Designing a minibinder against a Fic/DOC family protein

A tyrosine, offering both an aromatic face and a polar tip, sits among helical hydrophobic and charged side chains at the binding site of the target, a Fic/DOC family protein from Lachnospiraceae. All structures and binding effects here are computed from modelled interfaces, not measured.

Target sequence: MDIDFLKDIHNLIARFDVDYRYLGKIREDEVMISGTSWRPEIPSNEDIDKLCEMLKIDTSKNITDQAINIGLYIMRMQPFKDGNKRVGSYAMNKILIEHGKGIFNVPVELDGKFKQKLVEYYESDDNSDLKMFVAEHCIDGTHRIKE

Starting binder, 94 residues: MTRFDKIAEAVRRHAANASPEDRQRLDRIVEEKRKLFGDDVPLNSPEAIMDTLEYLGAFLVIKGQREVYQKIVYSVASALFDEKEKEIVLRFFS

A model of the two together, with the target as the first chain:
């Protein structure tokens, strides 16, 4: 998985929500985030290079941890005009599913807590609390599908 | 014929040899996503299809049935996406 593939995913999944001029393109404009005064910087070449390095999964290390780090980094760095949480979720799930690690999904009753911890990550650049929350509550196996 | 009918058909065809319990679980995944997203147009709603394929994959890959999963993905992508979109979907679920 590489940055060009993430652009293709954005083009596929965001075309009903994002103006055609911004589909599959790294943004060049500022964006606003509901619930916080924090704003992501416009993506730099260094930000893109960091994402590209993270996308090189090391199978000798914890795969679930790498998947969560990638998804959350995409959500915070916000490479696209909109739909960044969705792209981050798909990127995380591609890694989790192909390695048999389950699926990322925020339970409806925990959506508020997830959003609160996401804003805390945005403002602090510290994913530790959010990553633990995701790992404990948001990685679903086959057992959660039974109902 | 709806998009979820096409997904259900692919599950029946390619998971025919799964245990009755596994078949019931796969059917339940498809029906839960049908309820969540609905059967209405647009015919090519990528999210509904991809989310459903993700949940099917989470179940099948853990069960060691990656080959069954890949056949379902190919069948669904061929039926529900144009050639450019199909290429992206097949790469995503590769």
């Amino acid at each position: 998985m590489d940055i060009d593939f993430l652009k293709d995913i954005h083009n596929l999944i965001a075309r009903f929500d994002v103006d055609y001029r911004y589909l599959g393109k790294i943004r060049e404009d500022e964006v606003m985030i509901s619930g916080t005064s924090w704003r992501p910087e416009i993506p730099s070449n260094e930000d893109i290079d960091k994402l590209c390095e993270m996308l090189k999964i090391d199978t000798s290390k914890n795969i679930t941890d790498q998947a969560i780090n990638i998804g959350l980094y995409i959500m915070r760095m916000q490479p696209f005009k909109d739909g960044n949480k969705r792209v981050g979720s798909y990127a995380m799930n591609k890694i989790l599913i192909e390695h048999g690690k389950g699926i990322f999904n925020v339970p409806v009753e925990l959506d508020g807590k997830f959003k609160q911890k996401l804003v805390e990550y945005y403002e602090s650049d510290d994913n530790s609390d959010l990553k633990m929350f995701v790992a404990e509550h948001c990685i679903d196996g086959t057992h959660r599908i039974k109902e | 014929m709806t998009r979820f009918d096409k997904i259900a058909e692919a599950v029946r065809r390619h998971a025919a040899n799964a245990s009755p319990e596994d078949r019931q679980r796969l059917d339940r995944i498809v029906e839960e996503k049908r309820k969540l997203f609905g059967d209405d147009v647009p015919l090519n709603s990528p999210e509904a299809i991809m989310d459903t394929l993700e949940y099917l994959g989470a179940f099948l890959v853990i069960k060691g049935q990656r080959e069954v999963y890949q056949k379902i993905v190919y069948s669904v992508a061929s039926a529900l996406f144009d050639e450019k979109e199909k290429e992206i979907v097949l790469r995503f679920f590769s």

Every mutation is in the binder. Each mutant is made from, and compared with, the best design so far, called the reference.

1. What happens with aspartate in place of Arg28 (helix 2) and tryptophan in place of Gly57 (helix 3)? Arg28 grazes target Lys146 and Glu147, and Gly57 grazes target Ile97. Result: predicted affinity is about unchanged, and the reference stays. Trp57 lies against target Lys94, Ile97 and Glu98, but packing lost at Arg86, Asn93 and Gly100 may offset that gain.

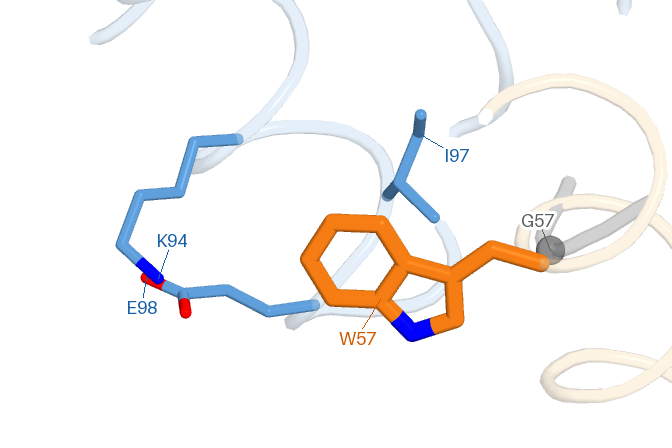
Tryptophan (orange) in place of Gly57 (gray), with target Lys94, Ile97 and Glu98 (blue). Only one of the repeated predictions is pictured each time, with dashes for its possible hydrogen bonds; the description keeps to bonds found in a majority of the models.

2. What about methionine in place of Glu54 (helix 3) and tyrosine in place of Phe92 (helix 5)? Glu54 touches target Tyr90, Asn93 and Ile97, while Phe92 sits among target Phe5, Ile9, Tyr90 and Lys94. Result: the mutant is predicted to bind more tightly and becomes the reference. Met54 also reaches target Ile103. Tyr92 keeps the ring contacts and adds side-chain hydrogen bonds to the target backbone at Tyr90 and Lys94. These gains plausibly outweigh hydrogen bonds lost by binder Asp51 and Tyr55, though neither mutation is tested alone.

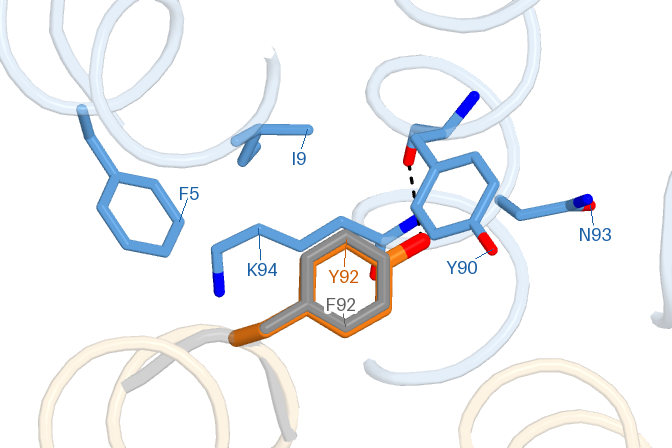
Tyrosine in place of Phe92, with target Phe5, Ile9, Tyr90 and Lys94.

3. How do glutamine in place of Glu47 and phenylalanine in place of Val61 fare in helix 3? Glu47 forms a salt bridge with target Arg86 but lies near the like charge of Asp17. Val61 brushes target Ile97, Glu98 and Gly100. Result: predicted affinity falls, and both mutations are dropped. Gln47 touches Arg86 without the salt bridge, and Phe61 rests on Ile97 and Glu98. The bulky ring may fit poorly, but the two effects cannot be separated.

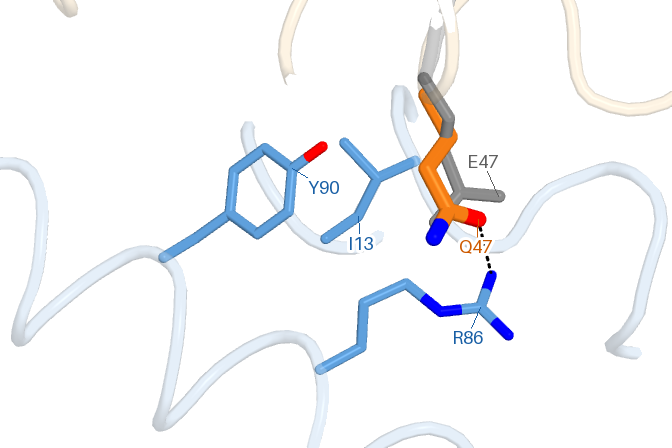
Glutamine in place of Glu47, with target Ile13, Arg86 and Tyr90.

4. What follows from isoleucine in place of Glu47 and leucine in place of Tyr69 (helix 4)? Glu47 pairs with target Arg86, and Tyr69 only just reaches target Ile97. Result: this mutant comes out ahead in the prediction and is the new reference. Ile47 lies against Arg86, Leu69 has no lasting contact, and binder Val61 settles onto Ile97. Binder Arg91 and Tyr92 lose their backbone hydrogen bonds to target Lys94. Improved packing may explain the gain, but either mutation could be responsible.

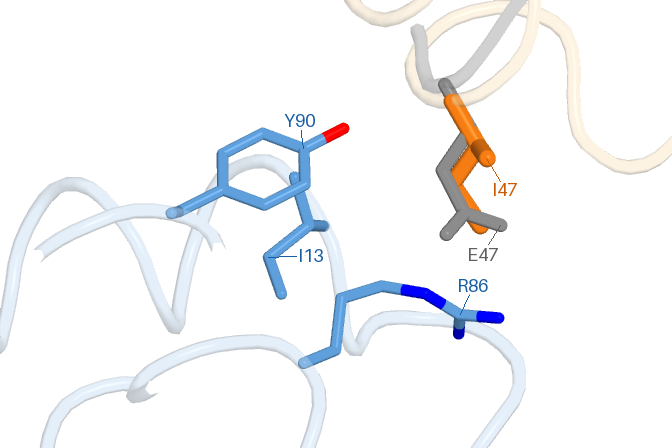
Isoleucine in place of Glu47, with target Ile13, Arg86 and Tyr90.

5. How does helix 5 respond to isoleucine in place of Val89 and glutamate in place of Tyr92? Val89 skims target Leu12, while Tyr92 engages target Phe5, Ile9, Tyr90 and Lys94. Result: the modelled interaction gets weaker, so the reference stands. Ile89 still only skims Leu12. Glu92 touches Ile9 and Lys94 but loses Phe5, Tyr90 and the hydrogen bonds to the target backbone. A charged group probably suits this largely hydrophobic pocket less than a ring does.

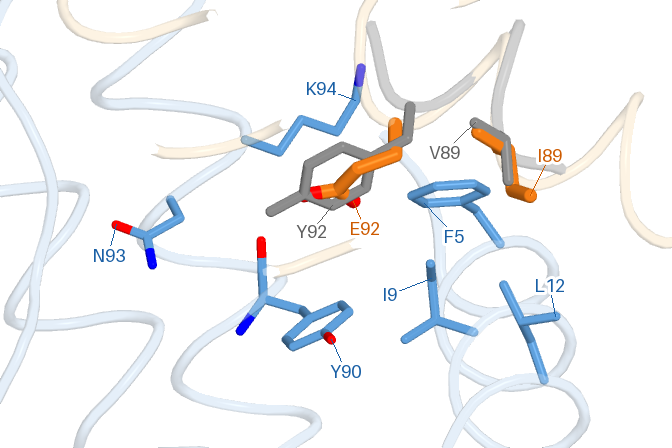
Glutamate in place of Tyr92 and isoleucine in place of Val89, with target Phe5, Ile9, Leu12, Tyr90 and Lys94.

6. What of isoleucine in place of Ala58 and leucine in place of Ile62, both in helix 3? Ala58 meets target Ile103, and Ile62 meets target Gly100, Thr142 and His143. Result: the prediction is about level, and neither is kept. Ile58 adds target Gly100, Gly102 and Gly141, but Leu62 loses His143 and binder Val61 leaves target Ile97, suggesting an even trade.

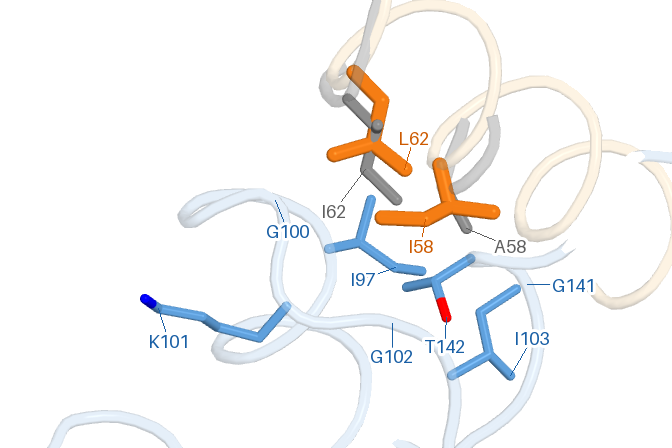
Isoleucine in place of Ala58 and leucine in place of Ile62, with target Gly100, Gly102, Ile103, Gly141 and Thr142.

7. What do methionine in place of Ala58 and glutamine in place of Tyr92 do? Ala58 rests on target Ile103, and Tyr92 fills the pocket beside target Phe5. Result: the mutant is predicted to bind far more weakly and is discarded. Met58 keeps Ile103, while Gln92 keeps target Ile9 and Tyr90 but loses Phe5 and Lys94. The binder shifts, and its Met54 and Val61 leave target Ile97. Losing the ring is a likely cause, although the longer Met58 may contribute.

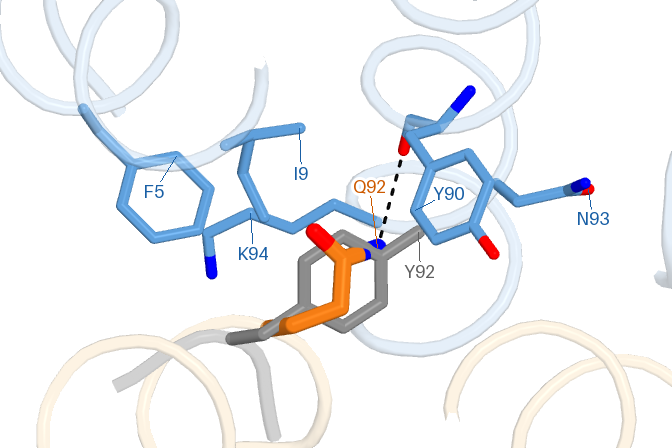
Glutamine in place of Tyr92, with target Phe5, Ile9, Tyr90 and Lys94.

8. What comes of serine in place of Arg25 (helix 2) and leucine in place of Asn44 (a loop)? Arg25 has no stable partner in the reference, and Asn44 brushes target Phe16. Result: predicted affinity hardly moves, and the reference remains. Neither new side chain holds a contact, probably because both lie at the fringe of the interface.

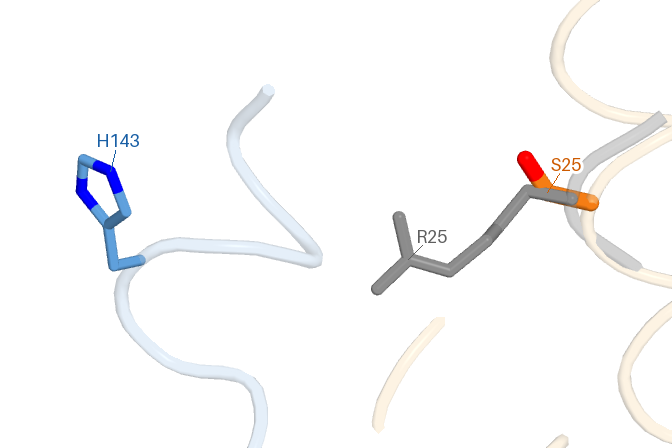
Serine in place of Arg25, with target His143.

9. How does helix 3 take phenylalanine in place of Tyr55 and alanine in place of Val61? The old residues touch target Ile103 and Ile97, respectively. Result: modelled binding is much the same, and neither is adopted. Both contacts survive, and Phe55 adds target Asn105, so the hydroxyl and the valine branches appear dispensable.

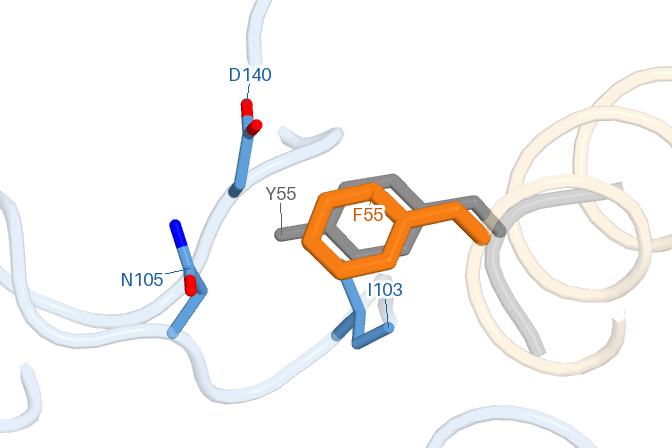
Phenylalanine in place of Tyr55, with target Ile103, Asn105 and Asp140.

10. What about isoleucine in place of Met50 and asparagine in place of Lys63, also in helix 3? Met50 lies against target Leu12 and Tyr90, while Lys63 lacks a steady partner. Result: the mutant roughly ties in the prediction, leaving the reference in place. Ile50 keeps the same contacts, suggesting that either hydrophobic shape fits. Asn63 hydrogen-bonds to the backbone of target Ile145 without evident benefit.

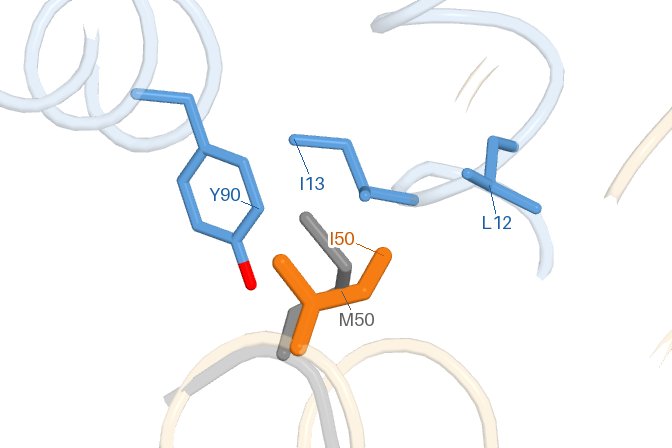
Isoleucine in place of Met50, with target Leu12, Ile13 and Tyr90.

11. What happens with glutamine in place of Arg25 and valine in place of Ile47? Arg25 holds no contact, and Ile47 leans on target Arg86. Result: predicted affinity stays similar, and the reference is retained. Gln25 reaches target Ile145, and Val47 touches target Ile13 as well as Arg86. The smaller branched side chain seems an adequate substitute.

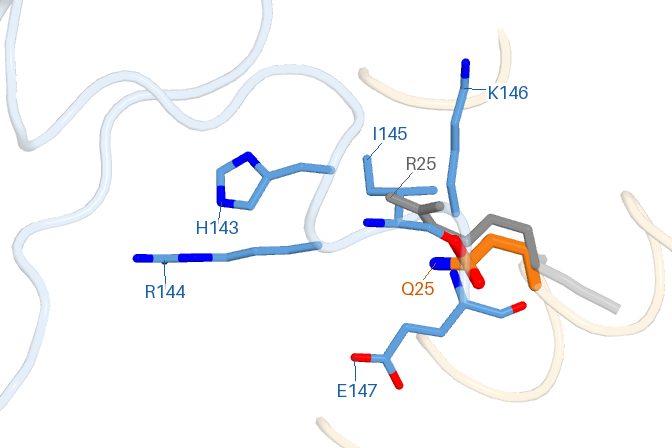
Glutamine in place of Arg25, with target residues His143 through Glu147.

12. How do lysine in place of Arg25 and glutamate in place of Ile62 compare? Arg25 is unengaged, while Ile62 contacts target Gly100, Thr142 and His143. Result: the modelled interaction is about as strong, and neither is carried forward. Lys25 is also unengaged. Glu62 touches and hydrogen-bonds to Thr142, perhaps compensating for its lost packing.

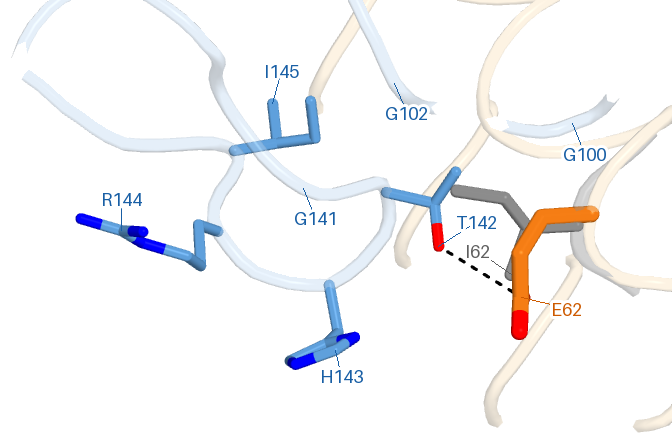
Glutamate in place of Ile62, with target Gly100, Thr142 and His143.

13. What follows from isoleucine in place of Leu43 (a loop) and glutamate in place of Lys63? Leu43 rests on target Phe16, and Lys63 has no regular contact. Result: predicted binding changes little, so the reference holds. Neither new residue engages the target steadily. The Phe16 contact may be minor, or offset by gains such as a hydrogen bond from binder Tyr55 to target Asp140.

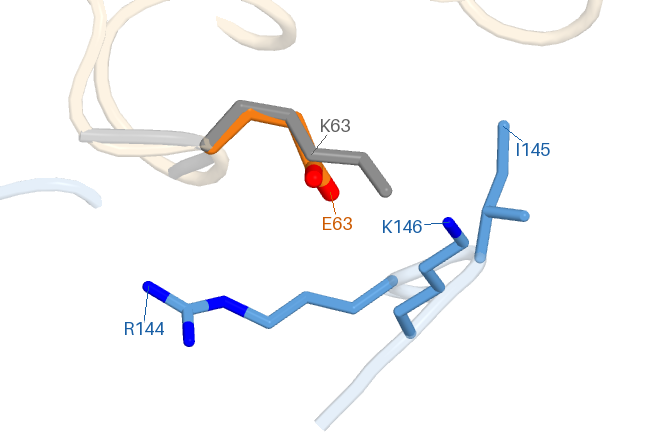
Glutamate in place of Lys63, with target Arg144, Ile145 and Lys146.

14. What do glutamate in place of Ile47 and valine in place of Ile88 (helix 5) bring? Ile47 touches target Arg86, and Ile88 touches target Phe5, Asp8 and Leu12. Result: there is no clear change in predicted affinity, and the reference stays. Glu47 restores the salt bridge, while Val88 loses Leu12. Charge pairing and packing may be comparable ways to meet Arg86, which cautions against crediting Ile47 alone for mutant 4.

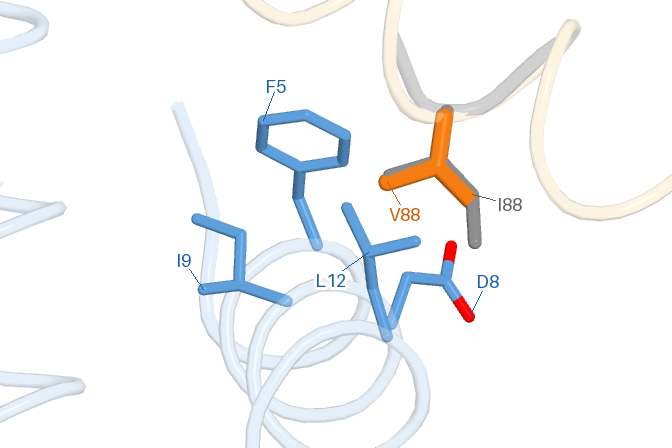
Valine in place of Ile88, with target Phe5, Asp8, Ile9 and Leu12.

15. What of glutamine in place of Arg25 and alanine in place of Met54? Arg25 has no firm contact, whereas Met54 spans target Tyr90, Asn93 and Ile97. Result: the mutant is predicted to bind about equally well and is not adopted. Gln25 finds no steady partner, and Ala54 merely grazes target Ile97 and Ile103. The contacts do not explain this tolerance, but it points to Tyr92 as the likelier contributor in mutant 2, unless removing Glu54 is itself helpful.

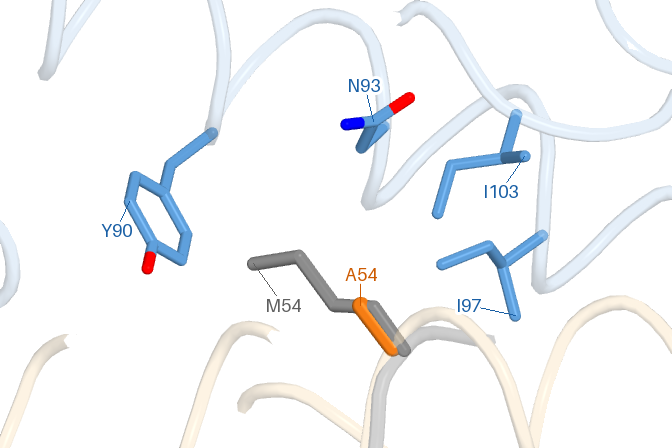
Alanine in place of Met54, with target Tyr90, Asn93, Ile97 and Ile103.

The best design overall is mutant 4, carrying Ile47, Met54, Leu69 and Tyr92. It comes out far ahead of the start in the prediction, with a confidently modelled interface.

Final sequence: MTRFDKIAEAVRRHAANASPEDRQRLDRIVEEKRKLFGDDVPLNSPIAIMDTLMYLGAFLVIKGQREVLQKIVYSVASALFDEKEKEIVLRYFS

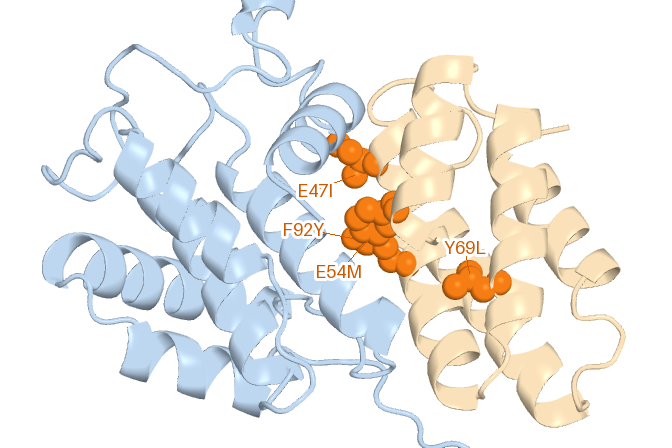
The final complex, with the target pale blue, the binder pale orange and side chains that differ from the start as orange spheres.

The predictions most clearly favor an aromatic residue at binder position 92, among target Phe5, Ile9, Tyr90 and Lys94, with tyrosine able to hydrogen-bond to the backbone as well. Nearby, binder Ile88 adds hydrophobic packing, while Glu85 and Arg91, neither of them varied, form salt bridges with target Arg15 and Asp2.

Along helix 3, the favored design lays mostly hydrophobic side chains on the target: position 47 on Arg86, 50 on Leu12 and Tyr90, 54 and 61 on Ile97, 55 and 58 on Ile103, and 62 on the loops around Gly100 and Thr142. These positions tolerate some substitution, and extra contacts from peripheral positions 25 and 63 bring no predicted gain. The predictions argue against glutamate or glutamine at 92, each tried alongside another mutation, and against combining glutamine at 47 with phenylalanine at 61.